Reading the interface between a minibinder and a bacterial nucleotide kinase

The target is a bacterial nucleotide kinase, or possibly one domain of it. Its site for the binder spans two helices and nearby loops, mixing charged side chains with nonpolar surface.

Target sequence: MVFIITGGVNTGKTTLFERIHKRQGGGGFSLPKIIVNNQFKGYWIKDLNTGEKTEFALIESMDGYLYKMGRFYFLPQGMEFARRIYKKAIETEEKNFFIDEIGPLELEDKGFSHIFRDALTSFENIYVVVRESCLDDVIREFGLNEYKLVRKDGGI

The starting minibinder has 66 residues: MKEPTLSELEKAFFYALRRVKELKKYDPELFKKVLKRVIKYFAKRGLFKNPKLRKEHFKEILKALQ

The predicted pose of the binder on its target:
């Protein structure tokens, strides 16, 4: 089953996502913000089970990035880290896979697009954060015929 | 929620097999585990209920195993 965690801006989607992960278990990752001296610098990618993280996207220009989208430079180590988390979840026989988030980058067949497509047919349950503005596009693009919307007030 | 047609399941199955075949070259143990999970996923959704189509689908699985 695909569980889509969605809502408007600042609705606590990441908090709900992490709470469900603690309850249900599984492999996966999240994208916590990088904040240095009260300035937003980009996103980490964090393993939900180990807390290990690496830089995923930065707002500063740098050499060796995979993609630039808007102000973000996306790093190859971030995608490699995400793929290793997927592999580890398969090797440890996890039933559930958790992705925060699927959005505009993935709708352009970048970011987590391929990991998400692979997970959709290799895990019993998928938990994914999707912005409300992208919801209809994500459902259509990834062929999500079977899904449940998860809301702040206690849906699993 | 709309249930997928048999044709939609078949398209998704062949796409998933194509993705899994890429693993065989680089990580044959992961390939075996993922392939097993993919087969289980489509079995639960009735892809293999039709004996005639099941034979063709298993033929493609066997090709992936070689």
């Amino acid at each position: 089953m695909v569980f889509i965690i969605t809502g408007g801006v600042n609705t606590g989607k990441t908090t709900l996502f992490e709470r469900i992960h603690k309850r249900q278990g599984g492999g996966g990752f999240s994208l916590p913000k990088i904040i240095v001296n009260n300035q937003f610098k980009g996103y980490w990618i964090k393993d939900l089970n180990t807390g290990e993280k690496t830089e995923f996207a930065l707002i500063e220009s740098m050499d060796g990035y995979l993609y630039k989208m808007g102000r973000f430079y996306f790093l190859p180590q971030g995608m490699e880290f995400a793929r290793r988390i997927y592999k580890k979840a398969i090797e440890t026989e996890e039933k559930n896979f958790f992705i925060d988030e699927i959005g505009p980058l993935e709708l352009e067949d970048k970011g987590f697009s391929h990991i998400f497509r692979d997970a959709l047919t290799s895990f019993e349950n998928i938990y994914v954060v999707v912005r409300e503005s992208c919801l209809d596009d994500v459902i259509r693009e990834f062929g999500l015929n079977e899904y449940k919307l998860v809301r702040k007030d206690g849906g699993i | 929620m709309k249930e997928p047609t048999l044709s939609e399941l078949e398209k998704a199955f062949f796409y998933a097999l194509r993705r899994v075949k890429e693993l065989k070259k680089y990580d044959p143990e992961l390939f075996k585990k993922v392939l097993k999970r993919v087969i289980k996923y489509f079995a639960k959704r009735g892809l293999f209920k039709n004996p005639k189509l099941r034979k063709e689908h298993f033929k493609e699985i066997l090709k992936a195993l070689q």

All structures and effects on binding here are computed predictions, with nothing measured. Each design mutates the working design, initially the starting binder, and replaces it only if predicted to bind better.

Binder R37, in helix 2, rests against target I90 and S122 and hydrogen-bonds to the backbone of target E94 and S122. Is binding weaker or stronger with R to Y at position 37? It is predicted to be far weaker, and no reliable bound arrangement emerges. A rigid tyrosine probably cannot reach both backbone groups as arginine does.

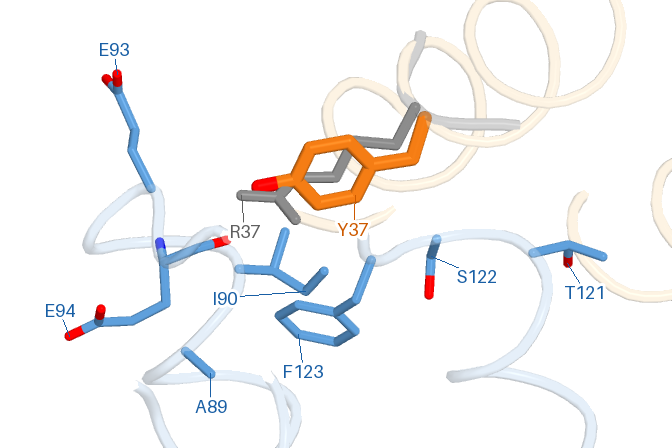
R to Y at position 37, with the old side chain gray, the new one orange and target residues, including I90, E94 and S122, blue. Dashes in these pictures mark polar contacts in a single prediction; only those that persist from model to model count as bonds in the text.

Binder Y15, in helix 1, lies against target R117. Following Y to R at position 15, how does the binder compare with the working design? It is predicted to bind comparably. The arginine finds no lasting partner, while binder R19 picks up target R117 and a few other contacts shift. The tyrosine's contact appears dispensable.

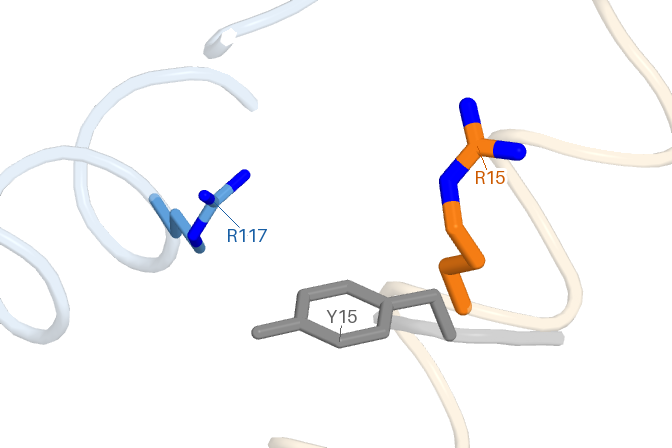
Y to R at position 15, beside target R117.

Binder K2 grazes target N145, and binder L30, in helix 2, sits on target K87 and I90. After K to R at position 2 and L to F at position 30, does the binder hold on more or less avidly? Apparently neither, as predicted binding looks unchanged. The arginine still only grazes its neighbor. The ring adds target Y86 while binder K33 leaves target I90, perhaps an even trade.

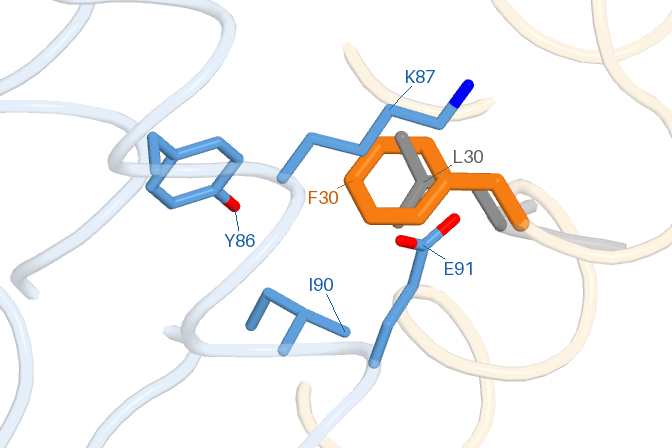
L to F at position 30, with target Y86, K87 and I90.

Binder V34, in helix 2, also touches target I90. Would V to L at position 34 be an upgrade? No, it is a large predicted downgrade, with no dependable placement of the binder. Leucine is also nonpolar but reaches farther, which suggests there is little spare room here.

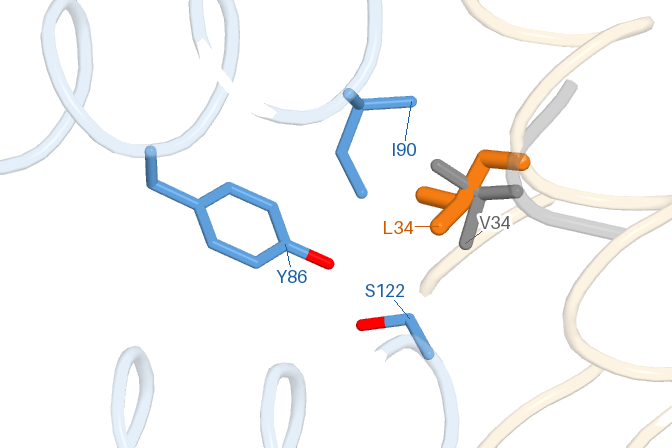
V to L at position 34, near target Y86, I90 and S122.

Binder K33 leans on target I90 from the same helix. How would you describe the impact of K to R at position 33? The prediction is that it is most likely negligible. Arginine keeps target I90 and adds target E91, but either long, positive side chain seems to serve.

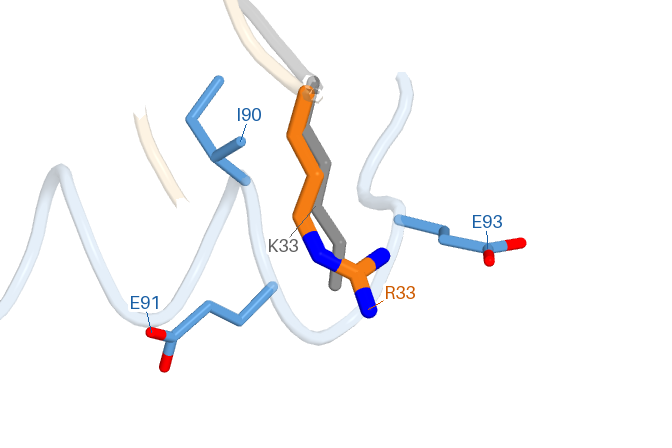
K to R at position 33, with target I90, E91 and E93.

Binder M1, in the N-terminal loop, touches target N145. Is the binder weaker or stronger with M to N at position 1? It is predicted to be stronger, and this becomes the working design. The asparagine lies against target Y147 and hydrogen-bonds to its backbone, while binder K2 forms a backbone-to-backbone hydrogen bond with target N145. These bonds plausibly secure the tail, although binder E3 now sits near the like-charged target E146.

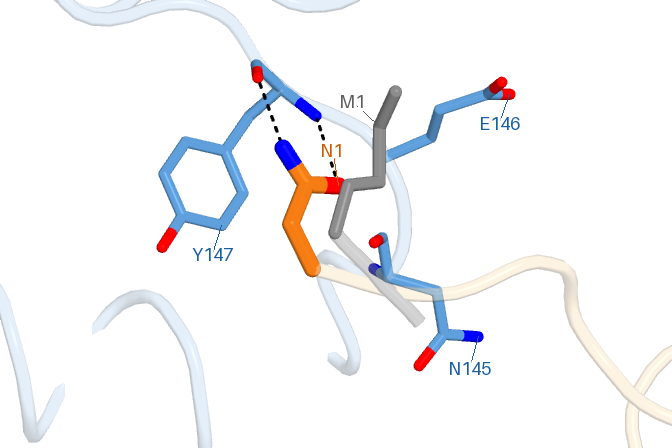
M to N at position 1, beside target N145, E146 and Y147.

Binder L30 contacts target K87 and I90, whereas binder E56, in helix 3, has no regular target partner. Following L to F at position 30 and E to K at position 56, how does binding compare? It is computed to be about the same. Again the ring gains target Y86 as binder K33 loses target I90, and the new lysine stays out of the interface. The extra bulk seems merely tolerated.

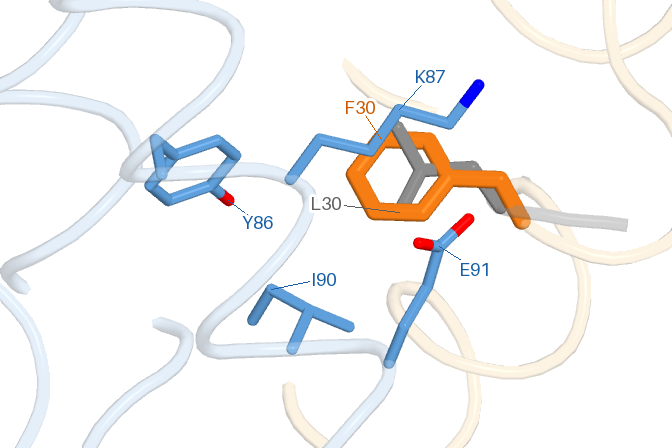
L to F at position 30, among target Y86, K87, I90 and E91.

Binder R19, in helix 1, forms a salt bridge with target D118 and rests on target H114, close to the positive target R83. After R to G at position 19, is binding more or less avid? It is much less avid, the prediction suggests, and no convincing complex forms. Glycine removes the salt bridge and the packing, and its flexibility may also loosen the helix.

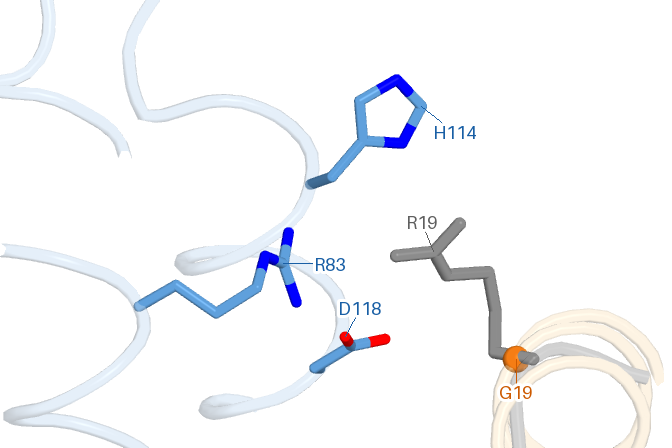
R to G at position 19, with target R83, H114 and D118.

Binder Y41, in helix 2, lies on target T121, while binder R19 pairs with target D118. Suppose someone swaps in R to Y at position 19 and Y to V at position 41. Is that an upgrade? No, it is a steep computed downgrade that leaves the binder's position uncertain. Losing the salt bridge is a plausible cause, but this design alone cannot separate the mutations.

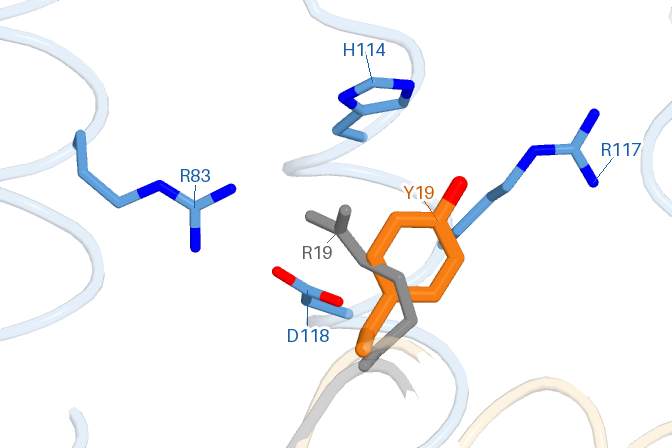
R to Y at position 19, near target H114, R117 and D118.

Binder V34 offers a small nonpolar surface to target I90. What is the impact of V to S at position 34? It is most likely strongly negative for predicted binding. Serine hardly reaches target I90, and binder K33 loses that residue too, though binder R37 gains target E93. Since the larger leucine also fares badly, the position seems to need both valine's size and its nonpolar character.

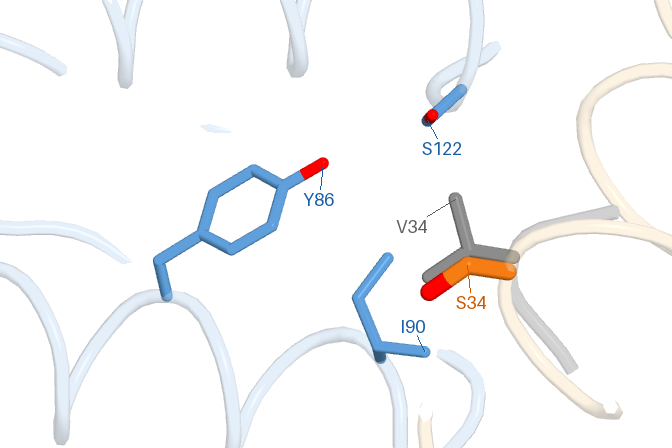
V to S at position 34, with target Y86, I90 and S122.

Binder N1 bonds to the backbone of target Y147, and binder R37 to that of target E94 and S122. Is binding weaker or stronger with N to D at position 1 and R to V at position 37? It is predicted to be much weaker, with no trustworthy pose. Valine has no side-chain hydrogen-bond donor, and aspartate brings negative charge near target E146, so either could be responsible.

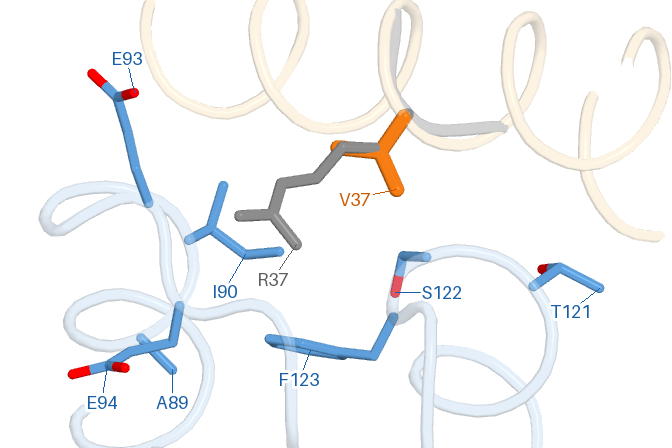
R to V at position 37, near target I90, E94 and S122.

Binder F42, in helix 2, touches target T121, and binder N1 holds target Y147. Following N to D at position 1 and F to Y at position 42, how does the binder compare with the working design? It is expected to bind far worse, and its placement is unresolved. Aspartate lacks asparagine's hydrogen-bond donor, and the added hydroxyl may fit poorly, but neither mutation is tested alone.

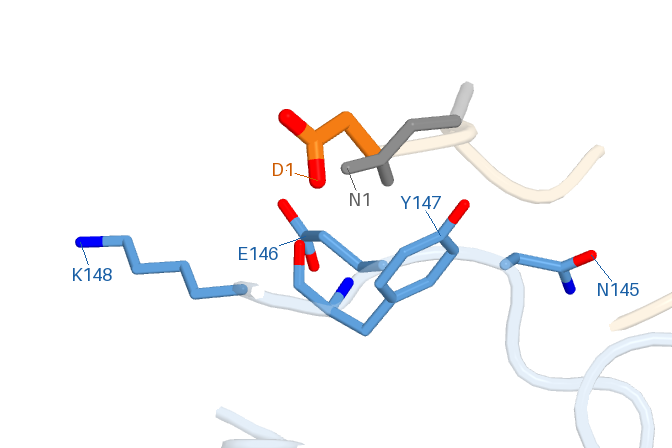
N to D at position 1, beside target N145, E146 and Y147.

Binder L30 covers part of target K87 and I90. After L to A at position 30, does the binder attach more or less avidly? Far less avidly, it seems from the prediction, which yields no settled complex. With phenylalanine tolerated here, the likely requirement is enough nonpolar bulk to reach the target helix.

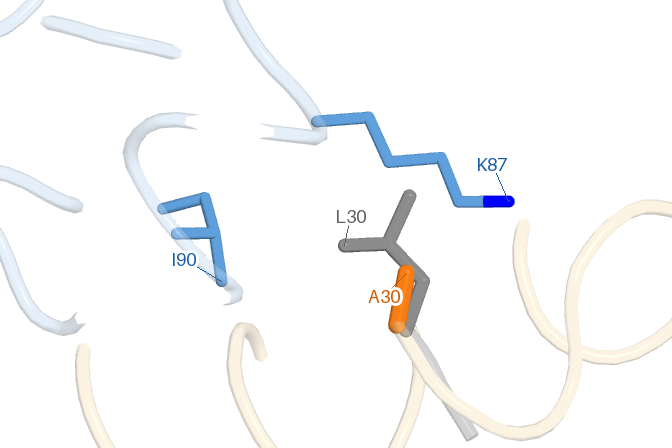
L to A at position 30, with target K87 and I90.

Binder R37 combines packing on target I90 with hydrogen bonds to the target backbone. Would R to W at position 37 be an upgrade? No, it is a severe modelled downgrade, without a credible docking. Tryptophan offers ample surface and one donor, but probably cannot reproduce the reach and multiple donors of arginine.

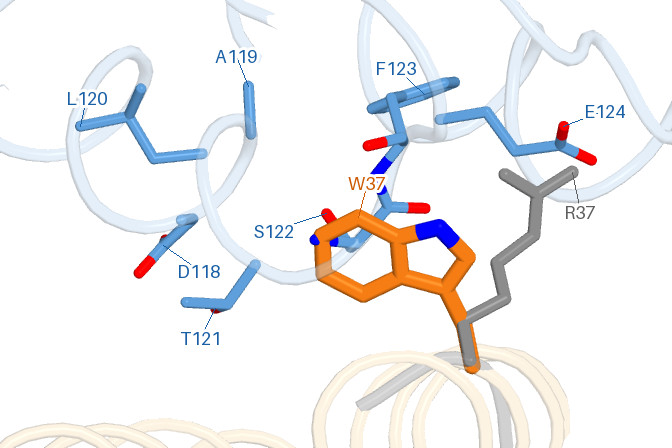
R to W at position 37, near target T121, S122 and F123.

Binder N1 and R37 both bond to the target backbone, the former at Y147 and the latter at E94 and S122. How would you describe the impact of N to R at position 1 with R to E at position 37? It is very negative, most likely, and the prediction gives no clear binding mode. Glutamate reverses the charge near the acidic target E93 and E94, though the tail mutation may also contribute.

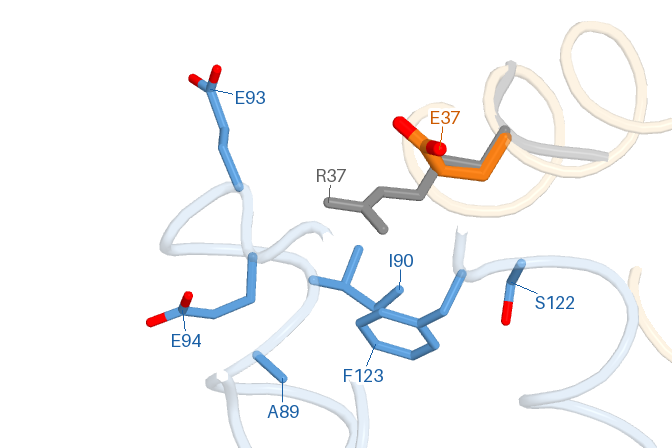
R to E at position 37, with target E93, E94 and S122.

Binder K44, in helix 2, makes no persistent target contact, while binder R37 links target E94 and S122. Is binding weaker or stronger with R to Q at position 37 and K to E at position 44? It is computed to be far weaker, and the binder cannot be placed reliably. Glutamine can donate hydrogen bonds but is shorter and neutral. That fits the other losses at position 37, although the charge reversal at 44 cannot be excluded.

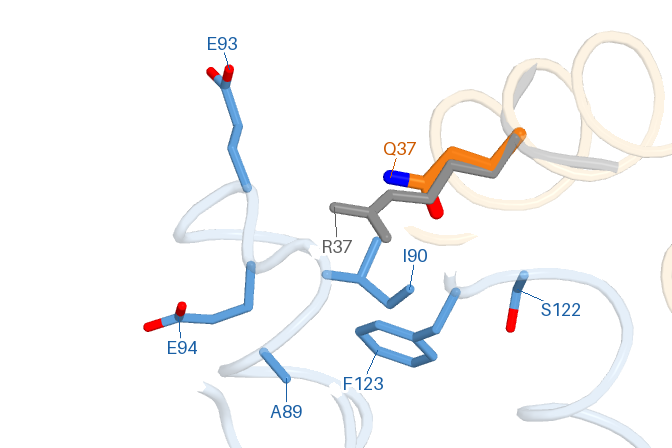
R to Q at position 37, beside target I90, E94 and S122.

Binder Y41 rests on target T121. Following Y to V at position 41 alone, how does binding compare with the working design? It is predicted to be worse. Valine meets target S122 and F123 instead, and binder R37, V38 and K44 gain contacts along that stretch, while binder P4 and Y15 lose theirs. The binder appears to shift without the ring. The drop is smaller than with tyrosine also at position 19, suggesting that mutation does harm of its own.

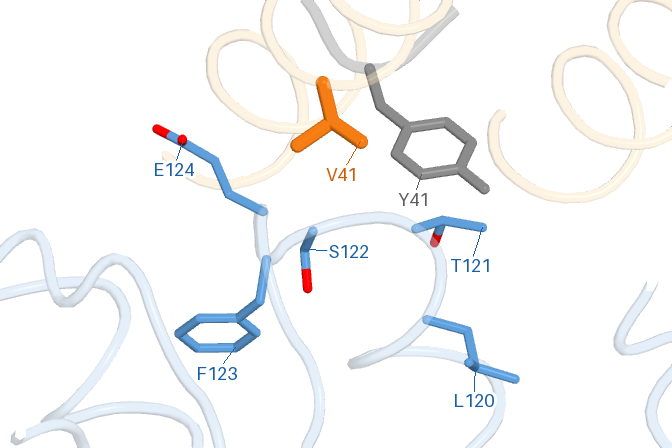
Y to V at position 41, with target T121, S122 and F123.

Binder K2 bonds through its backbone to target N145, and binder E3 lies near target E146. After K to R at position 2 and E to K at position 3, is binding more or less avid? It is more avid, by prediction, and both mutations are kept. Binder R2 makes backbone-to-backbone hydrogen bonds with target N145 and E146, while binder K3 only brushes the latter. Relief of charge repulsion and the added bond may both help, and neither mutation can take sole credit.

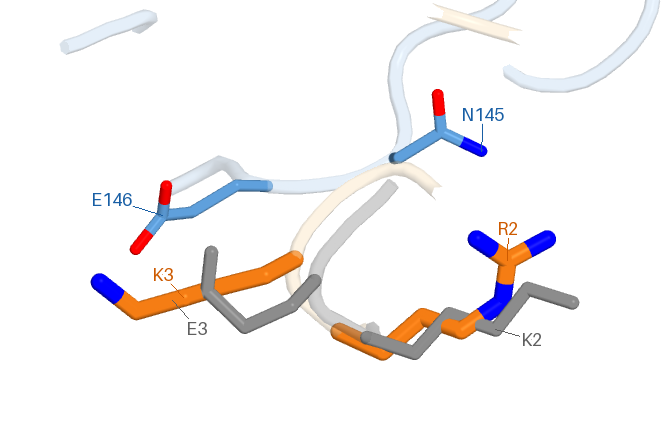
K to R at position 2 and E to K at position 3, beside target N145 and E146.

The best design carries M to N at position 1, K to R at position 2 and E to K at position 3. It is predicted to bind far better than the start, with a confidently modelled interface.

Its sequence is: NRKPTLSELEKAFFYALRRVKELKKYDPELFKKVLKRVIKYFAKRGLFKNPKLRKEHFKEILKALQ

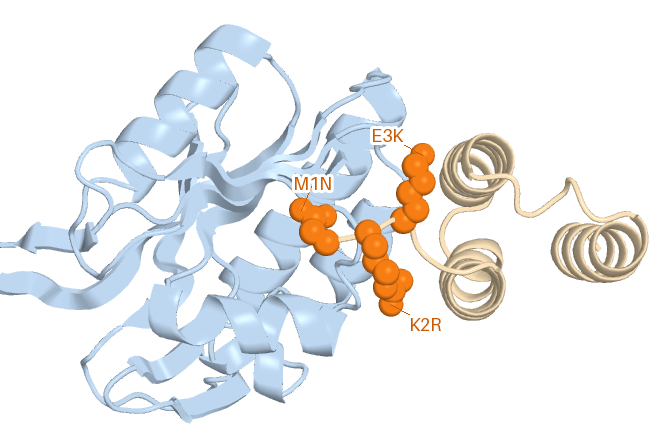
The final complex, with the target pale blue, the binder pale orange and side chains that differ from the start as orange spheres.

Against this target, the predictions favor two binder arginines: R37, reaching the backbone of target E94 and S122, and R19, pairing with target D118. Around target I90, they favor a compact valine at binder position 34 and a large nonpolar side chain, leucine or phenylalanine, at 30. Binder Y41 is best kept against target T121, as is F42 on less direct evidence, while binder positions 15 and 33 accept arginine.

The predicted gains come from the binder's tail, where asparagine followed by two positive residues accompanies hydrogen bonding to the target backbone from N145 to Y147. The predictions argue against replacing binder R19 or R37, shrinking positions 30 or 41, and making 34 larger or polar. More tentatively, they also disfavor acidic side chains near target E146.